# A nanobody against an archaeal RelE/ParE toxin

The nanobody covers a helical face of its target, along with the neighboring strand and N-terminal tail. That target is a type II toxin-antitoxin system RelE/ParE family toxin from a Candidatus Bathyarchaeota archaeon.

Target sequence: MGKAKYSLAVTKRFKKSFEKLPKDVQERVYEKLILLLENPHLGIRLRGELSGLYRLRVGDYRVIYAIDKEKRLIVLLDVGHRRRIY

Starting nanobody: QVQLQESGGGLVQPGGSLRLSCAASGRTFNTYAVSWFRQAPGKEREFVATAILALGTTFYADSVQGRFTVSRDNAKNTVYLQMNSLKPEDTAVYYCAITVEVSEGIFTTYWGQGTQVTVSS

Every verdict on binding is a prediction drawn from a modeled interface, and the structures too are computed, not measured. Numbering runs sequentially along each chain, not by an antibody scheme. All substitutions are in the nanobody, and each design is built on and compared with the reference, the best design so far.

## CDR3 and CDR1

Q: E104 in CDR3 has no stable contact with the target. What does E104I do?

A: The design scores above the starting nanobody and becomes the reference. I104 finds no lasting partner either, so contacts do not explain the gain. Removing the charge or changing the loop's preferred shape may contribute.

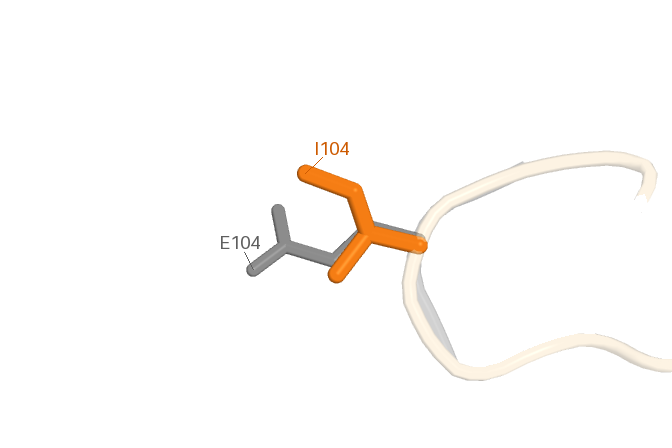
E104I, with no target residue near enough to draw; close-ups show old side chains in gray, new ones in orange and target residues in blue. The close-ups each come from a single predicted structure, whose polar contacts are dashed; the text goes by what most predictions agree on, which may be fewer bonds.

Q: A33 in CDR1 rests against target Y30. How does A33G compare?

A: Predicted affinity rises, and the substitution is kept. G33 only grazes the tyrosine, while nanobody I52 gains contact with target E27. Losing the methyl group may let the surrounding loops settle closer to the helix.

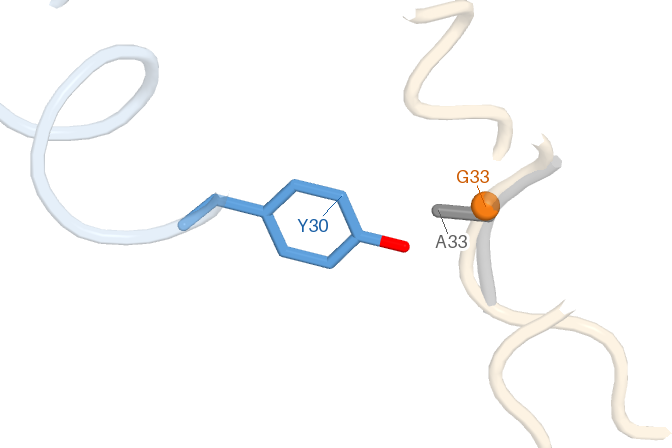
A33G beside target Y30.

Q: The next CDR1 residue, V34, just brushes target Y30. What follows from V34A?

A: The design ranks level with the reference, which stays. A34 brushes the same ring, suggesting that valine's extra bulk adds little to the interface.

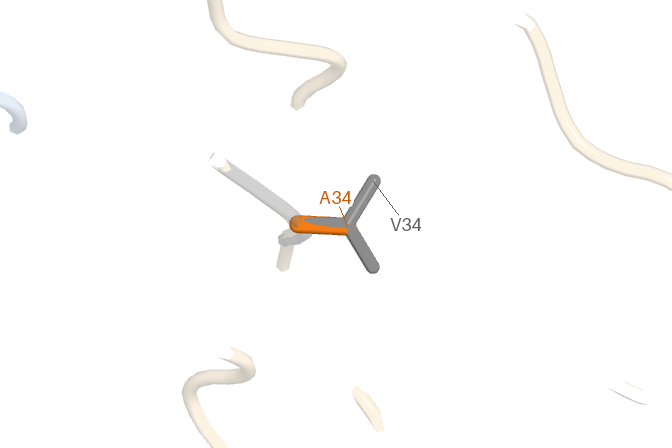
V34A, with no target residue close enough to show.

Q: V102 in CDR3 lacks a consistent target partner. Does V102I make a difference?

A: Predicted affinity holds steady, and V102 remains. The longer isoleucine just reaches target S7, probably too light a touch to matter.

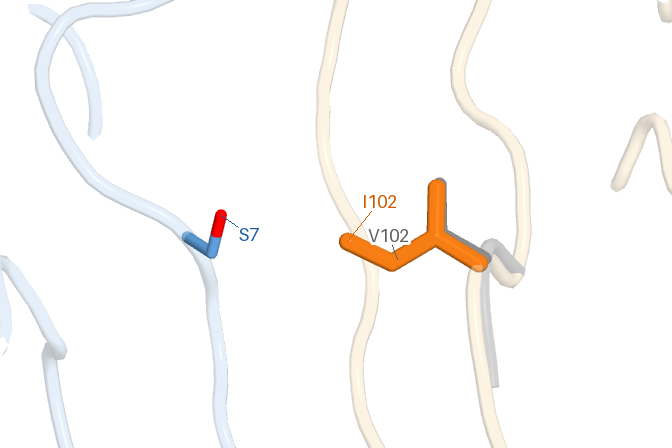
V102I near target S7.

Q: In CDR3, V100 has no steady target contact, while T109 now shares a backbone hydrogen bond with target A4. What about V100I/T109V?

A: The pair is predicted to stabilize the complex, and both carry forward. I100 still has no regular partner. V109 keeps the backbone bond and adds packing against target I34 and L37. Exchanging threonine's hydroxyl for a methyl plausibly suits this hydrophobic patch, but neither substitution is tested alone, so the credit cannot be assigned.

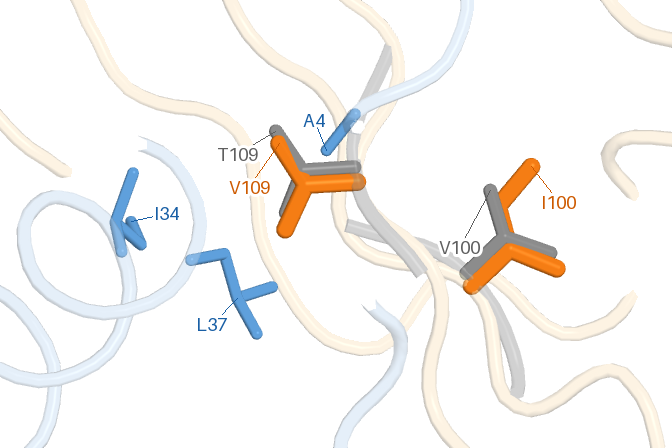
V100I/T109V with target A4, I34 and L37.

## CDR2 and CDR1

Q: I52 in CDR2 lies against target E27 and Y30. How does its isomer fare in I52L?

A: It scores about the same and is not adopted. L52 holds on to Y30 but leaves E27, and nanobody T57 loses its hydrogen bond to that glutamate. These E27 contacts appear dispensable here.

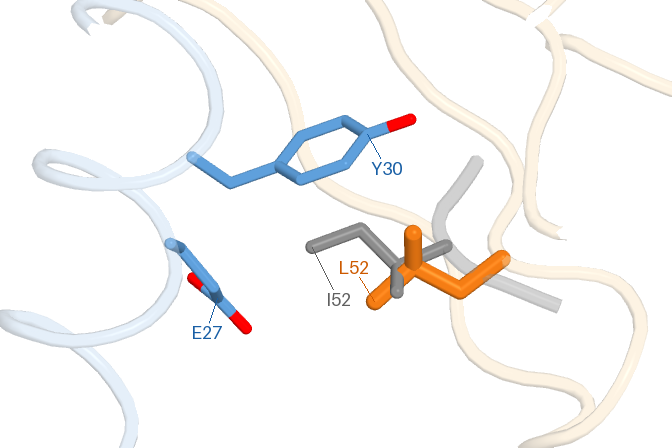
I52L with target E27 and Y30.

Q: F29 in CDR1 makes no lasting target contact. What happens with F29S?

A: The ranking is essentially unchanged, so the reference stands. S29 also stays clear of the target, which may be why so different a side chain is tolerated.

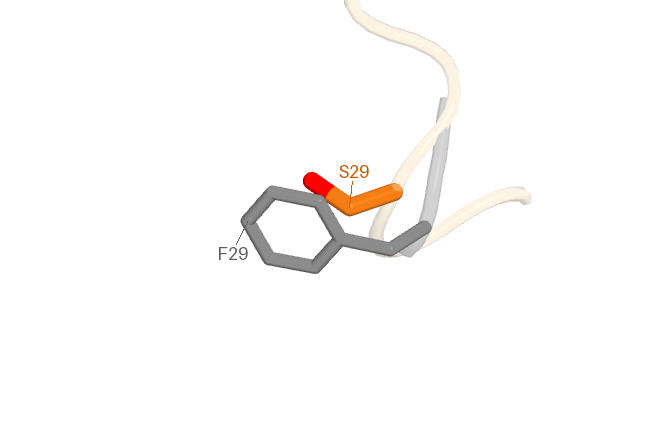
F29S, with no target residue within drawing range.

## Along the target's tail and helix

Q: In CDR3, T108 hydrogen-bonds to target S7, and both T108 and Y110 touch target K3. What is the effect of T108V/Y110S?

A: The design ranks far lower and is dropped. No reliable binding pose emerges, so its contacts cannot be read. Valine lacks the hydroxyl to bond with S7, and serine lacks a ring to lay along the lysine. Either loss, or both, could be responsible.

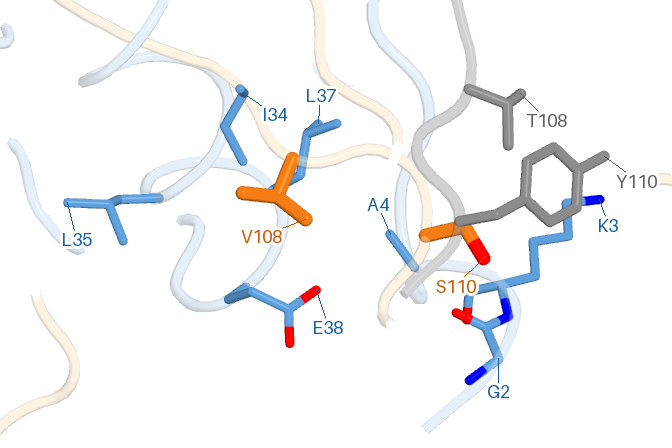
T108V/Y110S laid onto the reference pose, with target G2, K3, A4, I34, L35, L37 and E38.

Q: T57 in CDR2 touches target K23 and hydrogen-bonds to E27. V109 in CDR3 bonds to the backbone of target A4 and packs against I34 and L37. Where does T57L/V109P land?

A: It scores far below the reference and is discarded. L57 keeps K23 but cannot bond to E27. P109 retains the backbone bond and L37, but now leans on A4 and leaves I34. Nanobody T50 also loses target Y30. Proline's rigid ring may distort CDR3, especially as I52L loses the E27 bond without penalty, though the two substitutions are not separated.

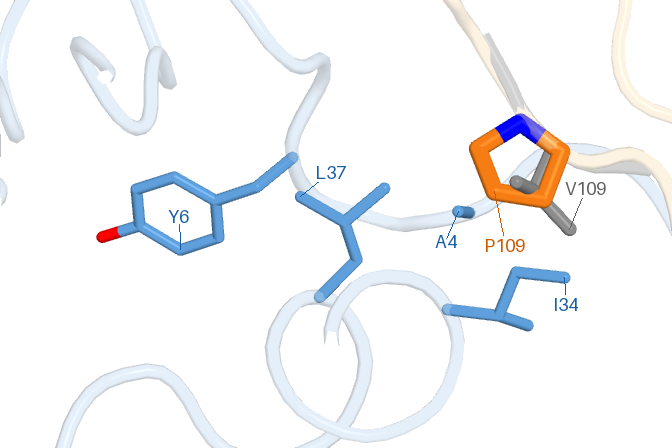
V109P with target A4, Y6, I34 and L37.

## Beside the target's helix and strand

Q: F59 in CDR2 lies across target E27 and E31. What does the added hydroxyl of F59Y bring?

A: Predicted affinity is about the same, and F59 stays. Y59 keeps E27 and trades E31 for R28, while nanobody T50 loses target Y30. The rearrangement seems to be an even exchange.

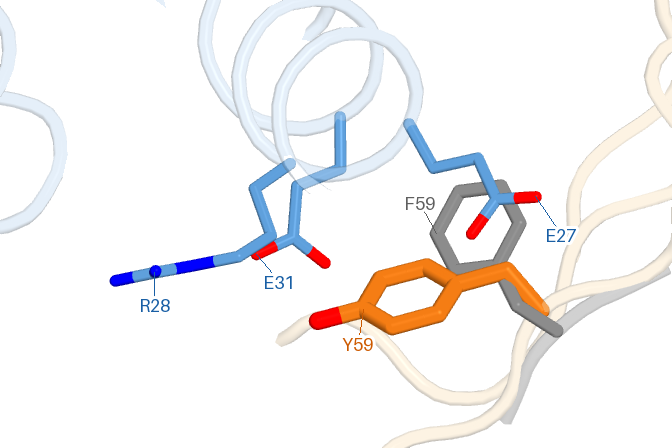
F59Y with target E27, R28 and E31.

Q: G105 in CDR3 forms a backbone hydrogen bond with target V10. How does G105N rank?

A: It ranks alongside the reference without replacing it. N105 preserves the bond and adds side-chain contact with V10. The main chain probably does the important work here.

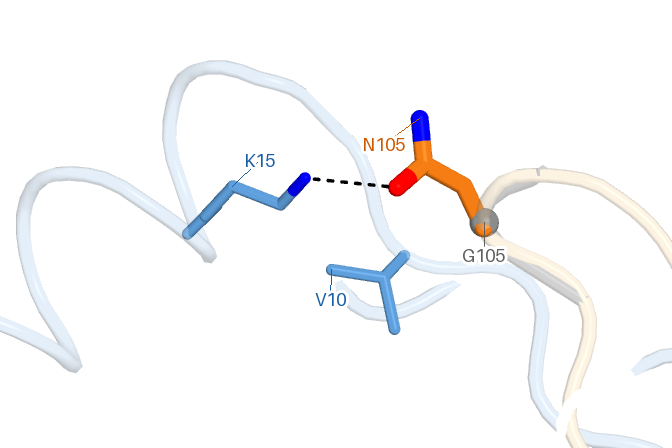
G105N with target V10 and K15.

Q: Back in CDR2, what if F59Q replaces the ring that covers target E27 and E31?

A: The design scores on a par with the reference, which is retained. Q59 touches only E27. Elsewhere, nanobody F107 gains packing with target L8, and T50 loses Y30. With phenylalanine, tyrosine and glutamine all comparable, this charged surface seems not to require a ring.

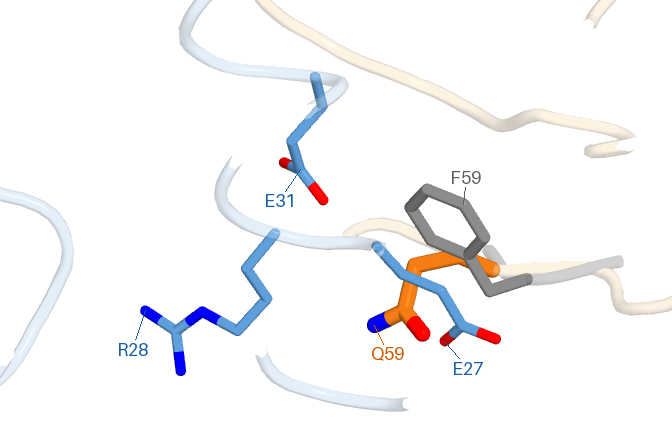
F59Q with target E27, R28 and E31.

## Around target Y30 and E27

Q: G33 in CDR1 only skims target Y30. What comes of G33Y?

A: Predicted affinity falls sharply, and glycine stays. Y33 packs against Y30, but nanobody Y32, T50 and I52 all lose that ring. New contacts form, including a hydrogen bond from nanobody S35 to Y30, T50 against target E27, and I106 against target L73, yet they do not compensate. The bulky side chain probably wedges its neighbors away.

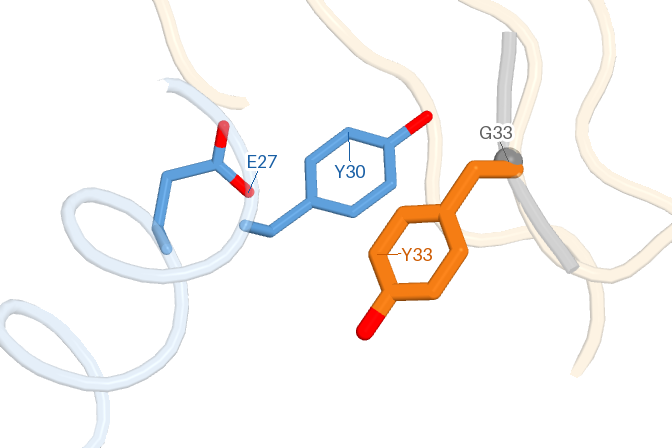
G33Y with target E27 and Y30.

Q: T58 in CDR2 makes only glancing contact with target E27. Does T58I shift the prediction?

A: Not appreciably, and the reference is unchanged. I58 has no steady target contact, suggesting that the original touch is worth little.

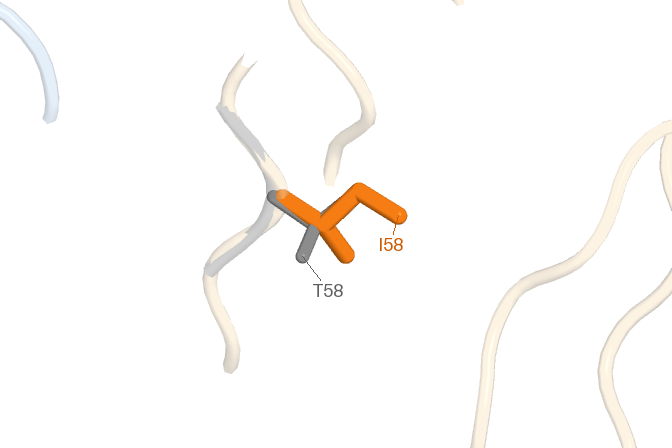
T58I, with no target residue near enough to appear.

Q: What if the same threonine at the edge of target E27 takes a polar replacement, T58N?

A: This also ranks level and is set aside. N58 grazes E27, and nanobody Q113 gains a hydrogen bond to the backbone of target M1, with no evident benefit. Position 58 appears peripheral.

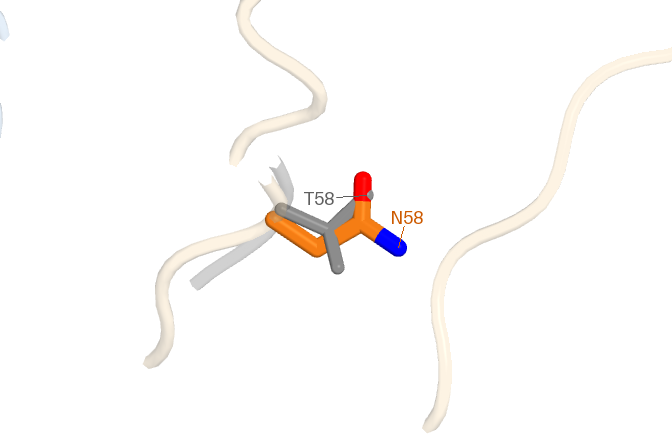
T58N, with no target residue close enough to draw.

Q: T99 in CDR3 both packs against and hydrogen-bonds to target Y30. How does T99V do?

A: Predicted stability is much the same, so T99 remains. V99 contacts target I34 instead, while nanobody V109 loses I34, F59 picks up Y30, and T57 loses its bond to E27. New packing may offset the lost polar contacts.

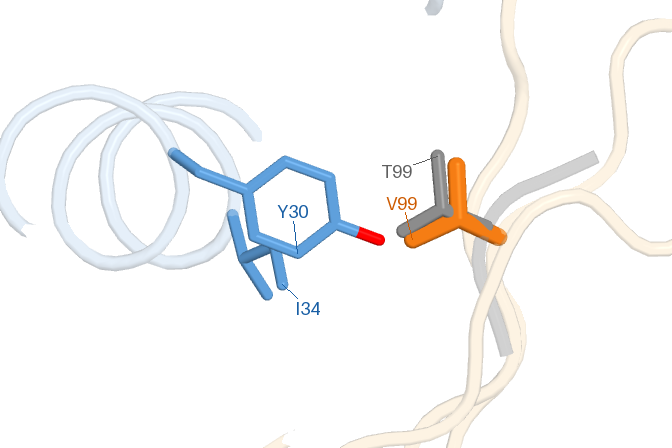
T99V with target Y30 and I34.

Q: G33 in CDR1 sits at the very edge of contact with target Y30. What does G33N do?

A: It is predicted to destabilize the complex strongly and is not kept. N33 hydrogen-bonds to Y30, but nanobody Y32 and I52 lose the ring, and T57 loses its bond to target E27. Since glycine also outranks alanine and tyrosine, the likely constraint is space.

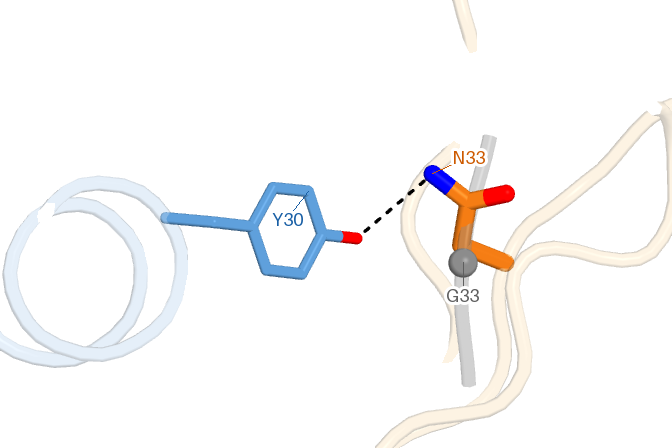
G33N beside target Y30.

## The whole interface

The best design is A33G/V100I/E104I/T109V, which ranks far higher than the starting nanobody and has a confidently predicted interface.

Final nanobody: QVQLQESGGGLVQPGGSLRLSCAASGRTFNTYGVSWFRQAPGKEREFVATAILALGTTFYADSVQGRFTVSRDNAKNTVYLQMNSLKPEDTAVYYCAITIEVSIGIFTVYWGQGTQVTVSS

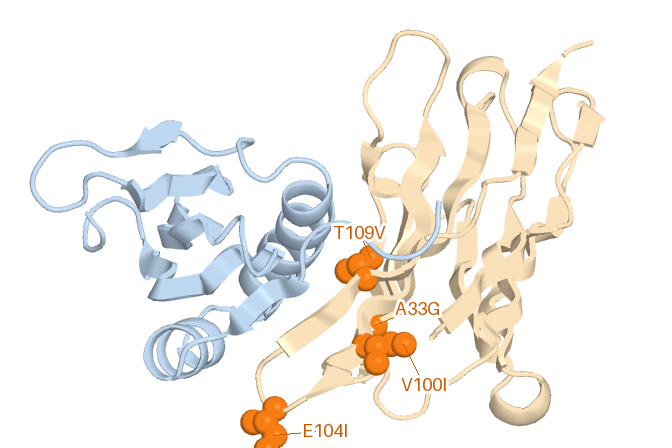
The final complex, with the target in pale blue, the nanobody in pale orange and side chains that differ from the start as orange spheres.

On the helix, the predictions favor surrounding target Y30 with nanobody Y32, T50, I52 and T99, with glycine at 33 leaving room. Target I34, L35 and L37 meet hydrophobic side chains from nanobody F37, V109 and W111, and W111 also hydrogen-bonds to target E38.

Along the strand and tail, the favored design pairs backbones: nanobody G105 with target V10, F107 with L8, V109 with A4, and W111 with G2. It retains the T108 hydroxyl at target S7 and the Y110 ring at K3. Isoleucine is favored over glutamate at nanobody 104, although contacts do not show why, and I100 is supported only together with V109.

Nanobody positions 29, 34, 52, 58, 59, 99, 102 and 105 tolerate the substitutions tried, without predicted gain. The predictions argue against the pairs T108V/Y110S and T57L/V109P, and against a larger side chain at 33, even one that makes a new contact with target Y30.